The starting design is an antibody Fv that sits against a largely helical surface of a transcriptional activator from Streptosporangiaceae, possibly a single domain of that protein. Nothing here has been tested in an assay: all structures and effects on binding are a model's predictions.

Target sequence: MLTEADEAARHAPNLALGYGHVPIYKMGVSIVLGDAGTAIDHAKEVVPNQIPTLERRGSYYTGIAEAYTLWGKTDRAVRALLIAEKIAPSEVRRSGTRQVITELLHRDPHSKLSGLRGLARRVGVTL

Starting design: VH: QVQLVQSGAEVKKPGASVKVSCKAFGYTSTRQAIHWVRQAPGQGLEWVGWIITYRGITNYAQKFQGRVTMTRDTSISTAYMELSRLRSDDTAVYYCARGGYRQFLMAIWGQGTMVTVSS VL: DIQMTQSPSSVSASVGDRVTIACRASESIDDDLNWYQQRPGKAPQLLIYAASTLESGVPSRFSGSGSGTDFTLTINSLQPEDFATYYCQQGYRPRSTFGGGTKLEIK

Backbone model:
Amino acid sequence: MLTEADEAARHAPNLALGYGHVPIYKMGVSIVLGDAGTAIDHAKEVVPNQIPTLERRGSYYTGIAEAYTLWGKTDRAVRALLIAEKIAPSEVRRSGTRQVITELLHRDPHSKLSGLRGLARRVGVTL
Amino acid sequence: QVQLVQSGAEVKKPGASVKVSCKAFGYTSTRQAIHWVRQAPGQGLEWVGWIITYRGITNYAQKFQGRVTMTRDTSISTAYMELSRLRSDDTAVYYCARGGYRQFLMAIWGQGTMVTVSS
Amino acid sequence: DIQMTQSPSSVSASVGDRVTIACRASESIDDDLNWYQQRPGKAPQLLIYAASTLESGVPSRFSGSGSGTDFTLTINSLQPEDFATYYCQQGYRPRSTFGGGTKLEIK
């Protein structure tokens, strides 16, 4: 993982290492380590409108949704997914994000999370 | 519905190790943490650490770093806490607790395991 | 680590009384404050999570409030089964911490 990131940085450092790349990377590491709060702390170091591509900005929000799902703040997770969908619809269709949507559906048996089921339908996630 | 059942009481000498088990019955999520919390006689609750069974990721209170090891066996839904180089002030009831869907919440508690360390 | 300060350490009260217990965090923990009840000789039980949300089966005479650093647990119209020790706990950082506890005794 780190070796692959190092290789990418060497070949195209200025293009591959745009605004926010370090805190977004650290957010991902924190999620893997089970520390959603630190992941969100890293996300807060970033101004989303300064992220240069729509795909990366969408991925930033799907990362936030994954962190909030891990944390159990499911309303915030759904809000982040809906933002990600508006920015980069392809990002919410990726398998990792579809898994997050599936987990949120399991945690919402009484359909209290506004917007979740519509999103799930649009991306083809069913229980 | 969900129940945590811990291993029986232990009596140990200073310098020994103890391994307490915590078996989960009923539905469990591998993404929920299993916490270990101890309580010395007449004292408050002291957090020892947690393990997230999904990846075996652990986090320990600083005072227990180097003496505690938390593991799990997902095939039998059991978590373990091993405490080494026991001292008399490790005498306590040791609880396991399962996290809820909210991170670091202790939703369901085991019955407790008394560990007595005496010469 | 985030230090949790509970007050008072003990309180004497009568059945039917209203009791308020305070918990203060050394830094902001958003709403990630949980309350546990421990009856003598028993394991702790979750009472309130996310500062104000009652766990299933908890009587409505229990309520929690606060966010950031200052939190309270309130018990309206005390019942005999409410005489126990109460602990706050922050679930914000991975290294969880408990308050020192508040022992609620019958007067």

Numbering is sequential along each chain and follows no antibody scheme. Binder residues are marked VH or VL; all others belong to the target.

At the center, VH Gln103 hydrogen-bonds to the backbones of Gly34 and Trp71, and both it and VL Tyr92 rest against Trp71. VL Asp30, VL Asp31 and VL Asp32 form salt bridges with Lys73, while VL Arg93 pairs with Asp41. Around them, VH Ile57 meets Leu33, VH Tyr101 meets Arg107, and VL Pro94 meets Asp35.

What happens on mutating VH glutamine 103 to asparagine?

The mutation is predicted to diminish binding relative to the parent, the best design so far. Glutamine reaches from CDR-H3 to the Gly34 backbone, and a shorter amide may miss it in this setting. The new design cannot be placed reliably, so that explanation is tentative. The parent stays.

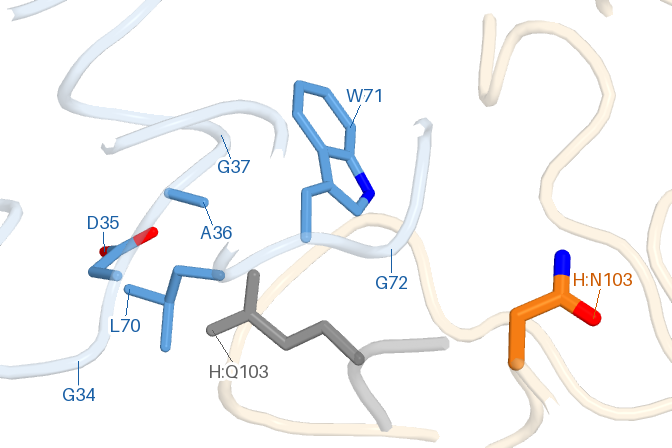
VH glutamine 103 to asparagine is overlaid on the parent's pose, with the old side chain gray, the new one orange, and target residues including Gly34, Leu70 and Trp71 blue. Each close-up shows one of several predicted models, with close polar atoms joined by dashes; the text follows the consensus of the predictions, so the two can differ.

How does VH arginine 102 to phenylalanine fare?

It is computed to be unfavorable and is dropped. The arginine lies against Lys73 despite their shared positive charge. Phenylalanine would remove that repulsion, but this design has no dependable binding pose, and the contacts leave the loss unexplained.

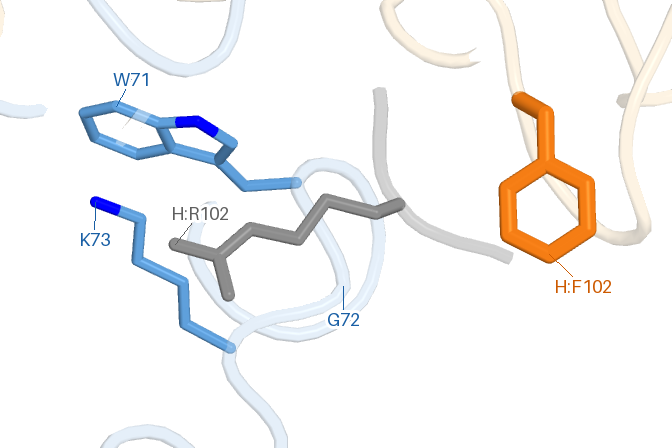
VH arginine 102 to phenylalanine is laid onto the parent's pose beside Trp71, Gly72 and Lys73.

What about VH arginine 55 to tyrosine together with VH arginine 102 to tyrosine?

The pair is predicted to diminish binding, so neither is kept. In the parent, VH Arg55 in CDR-H2 only grazes Val32, and VH Arg102 leans on Lys73. Where the tyrosines would sit is uncertain, and the loss cannot be assigned to either alone.

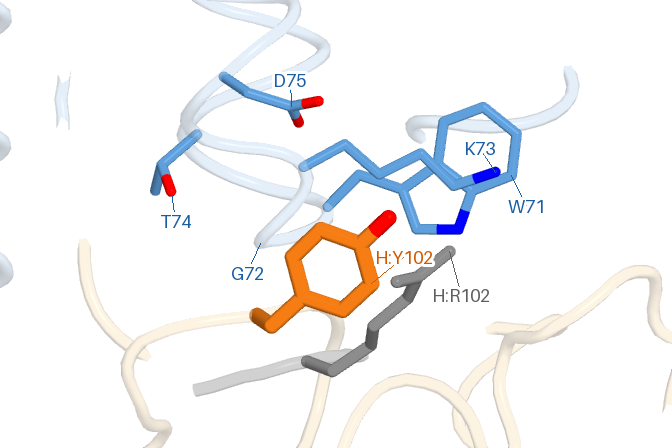
VH arginine 102 to tyrosine appears with the target stretch from Trp71 to Asp75.

What does VL aspartate 30 to tryptophan do?

This mutation is computed to be unfavorable, and the parent stands. The CDR-L1 aspartate forms salt bridges with Lys73 and Arg76, which a bulky, neutral indole cannot make. Lost attraction or added bulk could be responsible, but the modelled placement is too doubtful to say.

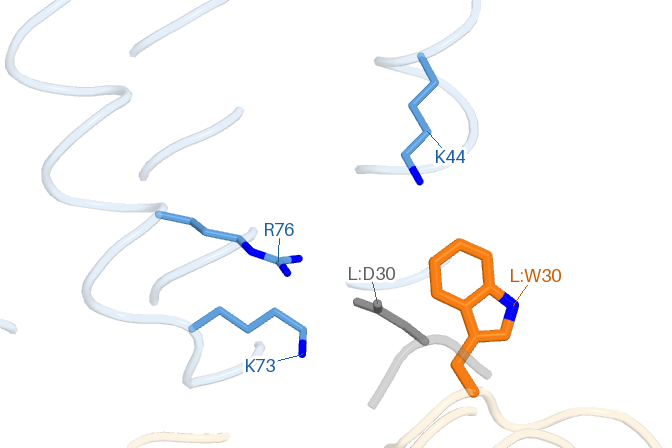
VL aspartate 30 to tryptophan is shown near Lys44, Lys73 and Arg76.

How does the interface respond to VH glutamine 103 to tyrosine?

Tyrosine is predicted to diminish binding and is set aside. It replaces the amide that bonds to the Gly34 backbone with a large ring, which may fit poorly so near the target's main chain. No trustworthy pose is available to confirm this.

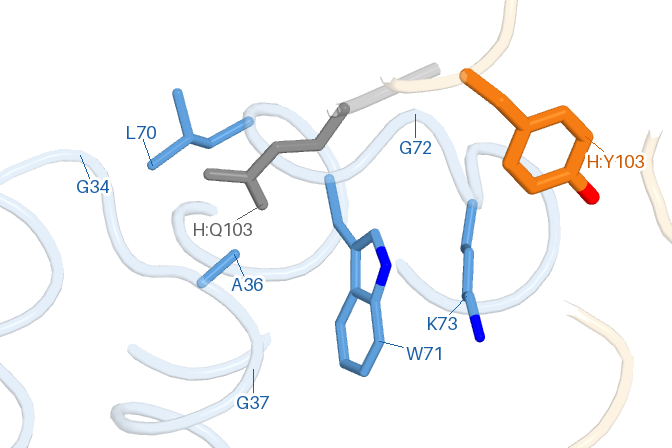
VH glutamine 103 to tyrosine is superimposed on the parent's pose near Gly34, Leu70 and Trp71.

What follows from VH arginine 31 to phenylalanine plus VL proline 94 to alanine?

Together they are predicted to boost binding, and this design becomes the parent. VH Arg31 in CDR-H1 has no lasting contact, whereas phenylalanine settles against Thr69, Leu70, Gln99, Val100 and Glu103. VL Ala94 still touches Asp35 and adds a backbone hydrogen bond to it, plausibly through the NH that proline lacks.

Elsewhere, VH Tyr54 gains a hydrogen bond to Glu66 and packing against Glu66 and Leu70, while VL Asp30 loses its bridge to Lys73. Both covering nonpolar helix surface and adding hydrogen bonds could help, so neither mutation gets sole credit.

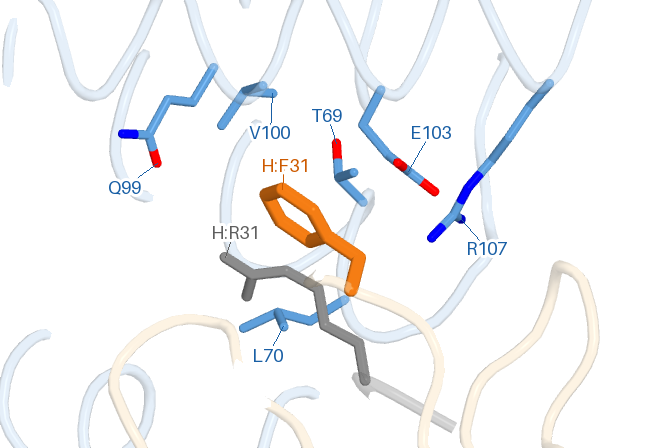
VH arginine 31 to phenylalanine is drawn among Thr69, Leu70, Gln99, Val100 and Glu103.

What is the effect of VH phenylalanine 104 to valine with VL arginine 93 to serine?

The combination is computed to be unfavorable and is discarded. VL Arg93 hydrogen-bonds to Thr38 and pairs with Asp41, while VH Phe104 brushes Gly34 and Trp71. Neither replacement holds a steady contact, and the backbone bond from VL Ala94 to Asp35 disappears too. Serine is probably too short to stand in for arginine, though the valine may also contribute.

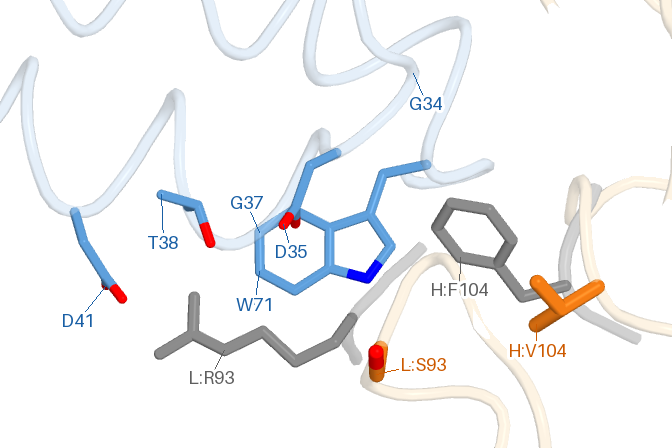
VL arginine 93 to serine and VH phenylalanine 104 to valine appear with Gly34, Asp35, Thr38, Asp41 and Trp71.

What comes of reversing a charge, with VH arginine 102 to glutamate?

Predicted binding is about the same, so arginine stays. It rests on Gly72 near the positive Lys73, whereas glutamate only skims Trp71 and Gly72 and forms no salt bridge. An opposite charge nearby apparently offers little unless the groups actually pair.

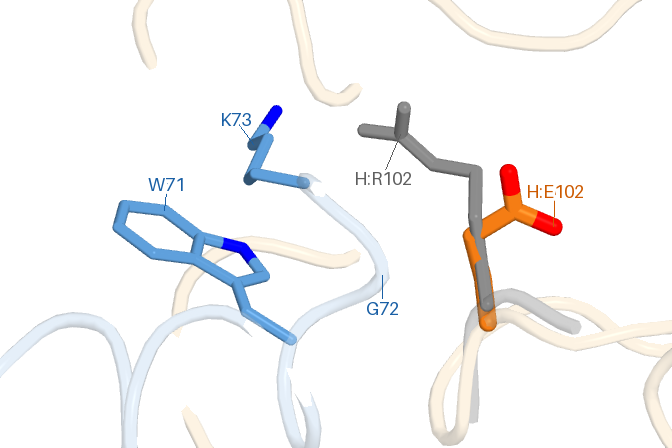
VH arginine 102 to glutamate is seen beside Trp71, Gly72 and Lys73.

How does VH tyrosine 101 to phenylalanine compare with the parent?

It is computed to be roughly neutral and is not adopted. Both residues lie against Arg107 and hydrogen-bond to it through their backbone, suggesting that the tyrosine hydroxyl contributes little.

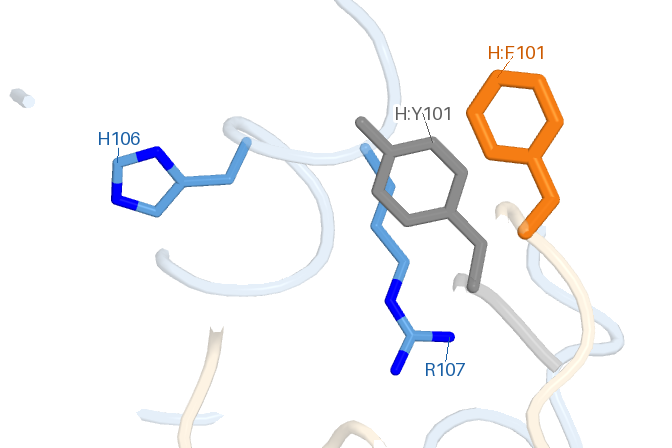
VH tyrosine 101 to phenylalanine is pictured with His106 and Arg107.

What happens with VL arginine 93 to lysine?

Lysine is predicted to diminish binding, and arginine is retained. Both make the hydrogen bond to Thr38 and the salt bridge to Asp41, so the contacts do not explain the difference. Arginine's broad, flat guanidinium may span these partners with better geometry.

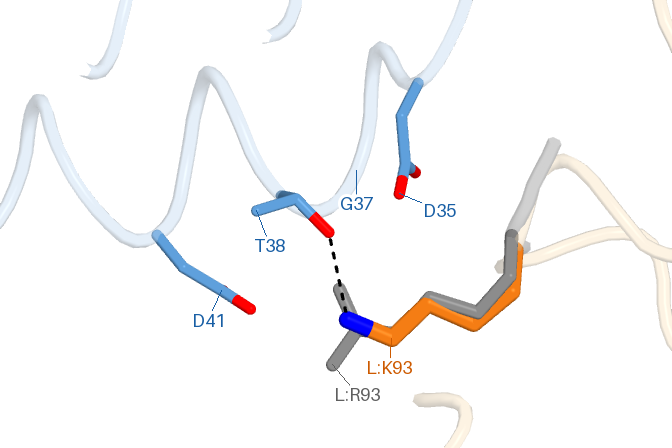
VL arginine 93 to lysine is shown with Asp35, Gly37, Thr38 and Asp41.

And what happens with VL tyrosine 92 to lysine?

This mutation is computed to be favorable and is carried into a new parent. The CDR-L3 tyrosine hydrogen-bonds to Asp41 and rests on Trp71. Lysine keeps the Trp71 contact, forms a salt bridge with Asp41, and lies against Gly37 with a hydrogen bond between their backbones. It probably suits this spot because its carbon chain can pack while its charged tip reaches the acid.

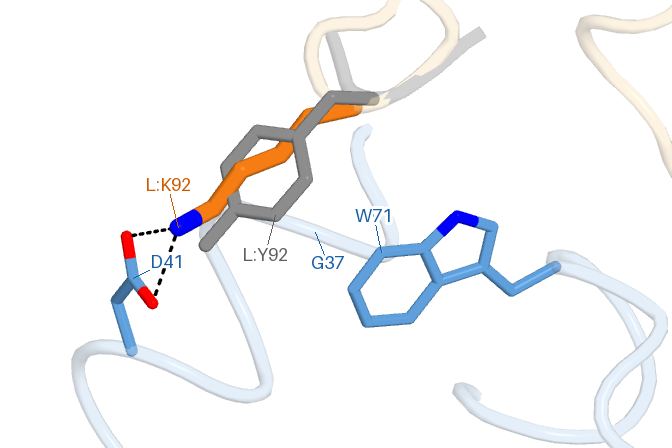
VL tyrosine 92 to lysine is drawn beside Gly37, Asp41 and Trp71.

How does a design with VH arginine 55 to tyrosine and VH glutamine 103 to histidine fare?

It is predicted to diminish binding sharply, and the parent is kept. In this parent VH Arg55 forms a salt bridge with Glu66; tyrosine substitutes a hydrogen bond and touches Leu70. VH Gln103 bonds to the Gly34 backbone and rests on Leu70, but histidine makes only glancing contact with Trp71, Gly72 and Lys73. VH Tyr54 also loses its hold on Glu66 and Leu70. Disruption across both loops may explain the size of the loss, though each mutation's share is unknown.

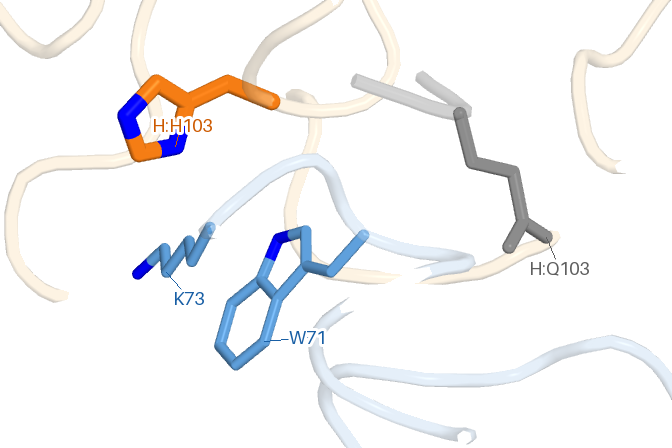
VH glutamine 103 to histidine appears near Trp71 and Lys73, with the parent laid onto the new pose.

What results from VH glutamine 103 to phenylalanine alongside VL aspartate 32 to tyrosine?

The design is computed to be unfavorable and goes no further. Phenylalanine keeps the Leu70 contact but loses the bond to the Gly34 backbone. VL Tyr32 still meets Trp71, but trades the salt bridge to Lys73 for packing and a hydrogen bond. Either sacrifice of a polar interaction could account for the result.

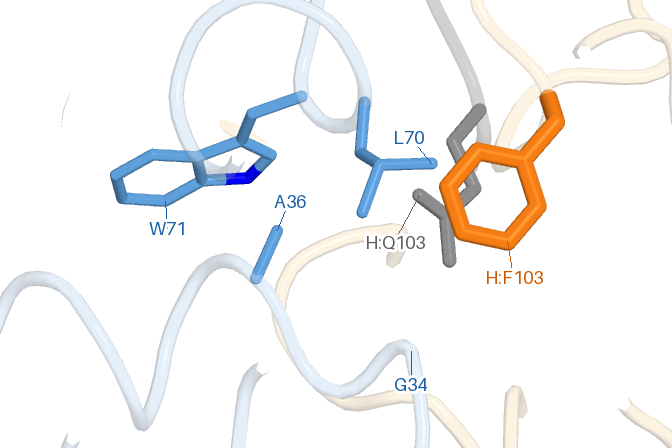
VH glutamine 103 to phenylalanine is shown among Gly34, Ala36, Leu70 and Trp71.

What does a larger ring do, in VH tyrosine 101 to tryptophan?

Computed binding is essentially unchanged, and tyrosine remains. Tryptophan preserves both the packing and the backbone hydrogen bond with Arg107. As phenylalanine behaves similarly, the choice of aromatic ring seems unimportant here.

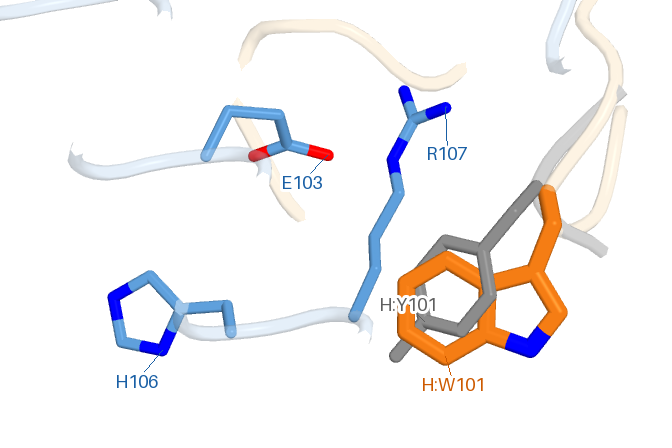
VH tyrosine 101 to tryptophan is seen with Glu103, His106 and Arg107.

What is the outcome of VH isoleucine 57 to valine?

It is predicted to leave binding much as it is, so the parent stands. The CDR-H2 isoleucine touches Leu33 and Gly34, while the smaller valine reaches only Leu33. VH Gln103 meanwhile gains a main-chain hydrogen bond with Trp71, and these small changes may offset each other.

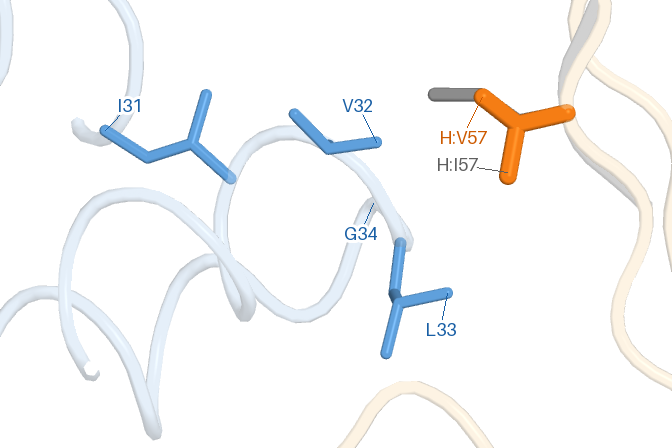
VH isoleucine 57 to valine is pictured beside Ile31, Val32, Leu33 and Gly34.

What does VH glutamine 103 to asparagine do in the current parent?

It is predicted to boost binding greatly and is kept. Glutamine bonds to the Gly34 backbone and leans on Leu70; asparagine instead hydrogen-bonds to the Leu70 backbone. Its neighbors gain packing, VH Tyr101 with Gly72 and VH Phe104 with Ala36, although VH Phe31 loses contact with Leu70 and VH Trp50 with Gly34.

The shorter amide may let CDR-H3 settle closer to the target. Since the same mutation is computed to be unfavorable in the starting design, its benefit appears to depend on one or more of the mutations adopted in between.

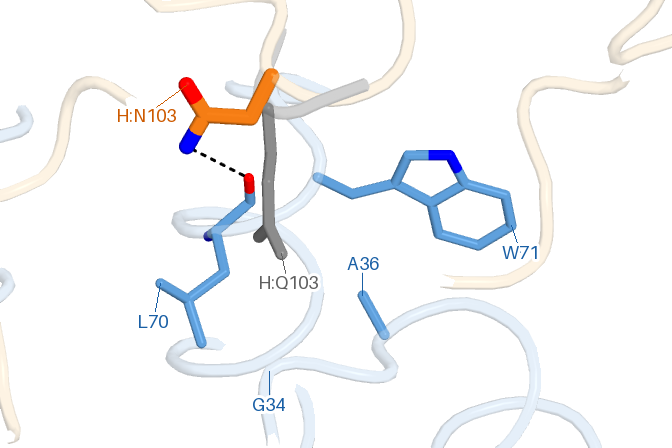
VH glutamine 103 to asparagine is drawn with Gly34, Ala36, Leu70 and Trp71.

This design is the best overall and is predicted to bind far better than the start. It carries VH arginine 31 to phenylalanine, VH glutamine 103 to asparagine, VL tyrosine 92 to lysine and VL proline 94 to alanine.

Final design: VH: QVQLVQSGAEVKKPGASVKVSCKAFGYTSTFQAIHWVRQAPGQGLEWVGWIITYRGITNYAQKFQGRVTMTRDTSISTAYMELSRLRSDDTAVYYCARGGYRNFLMAIWGQGTMVTVSS VL: DIQMTQSPSSVSASVGDRVTIACRASESIDDDLNWYQQRPGKAPQLLIYAASTLESGVPSRFSGSGSGTDFTLTINSLQPEDFATYYCQQGKRARSTFGGGTKLEIK

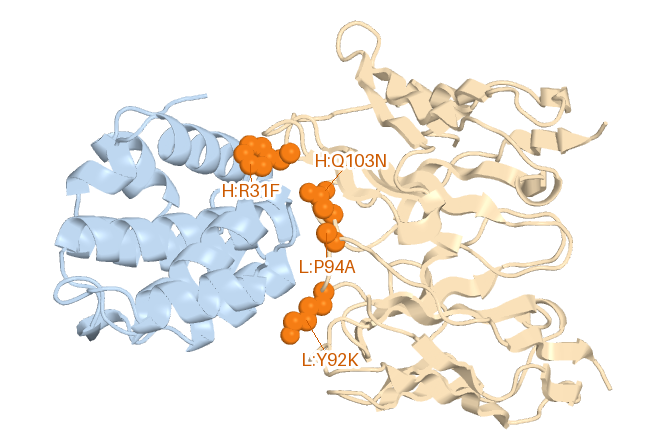
The whole final complex has the target in pale blue and the binder in pale orange, with side chains that differ from the start as orange spheres.

Against this target, the predictions favor charges that meet specific partners: VL Lys92 and VL Arg93 at Asp41, VL Asp32 at Lys73, and VH Arg55 at Glu66. The favored interface also lays aromatic rings over the helices, with VH Phe31 near Thr69 and Val100, VH Tyr54 on Glu66 and Leu70, and VH Phe104 on Ala36 and Trp71. Hydrogen bonds involving backbone complete it, from VL Ala94 to Asp35 and, once the other mutations are present, from the short amide of VH Asn103 to Leu70.

The predictions tolerate tyrosine, phenylalanine or tryptophan at VH 101, isoleucine or valine at VH 57, and arginine or glutamate at VH 102. They disfavor replacing VL Arg93, even with lysine, and count against designs with rings at VH 103, VH 102 or VL 30, though the latter two positions receive rings only in the starting design. What a position prefers can change with its surroundings, so each of these preferences is safest in the parent where it is computed.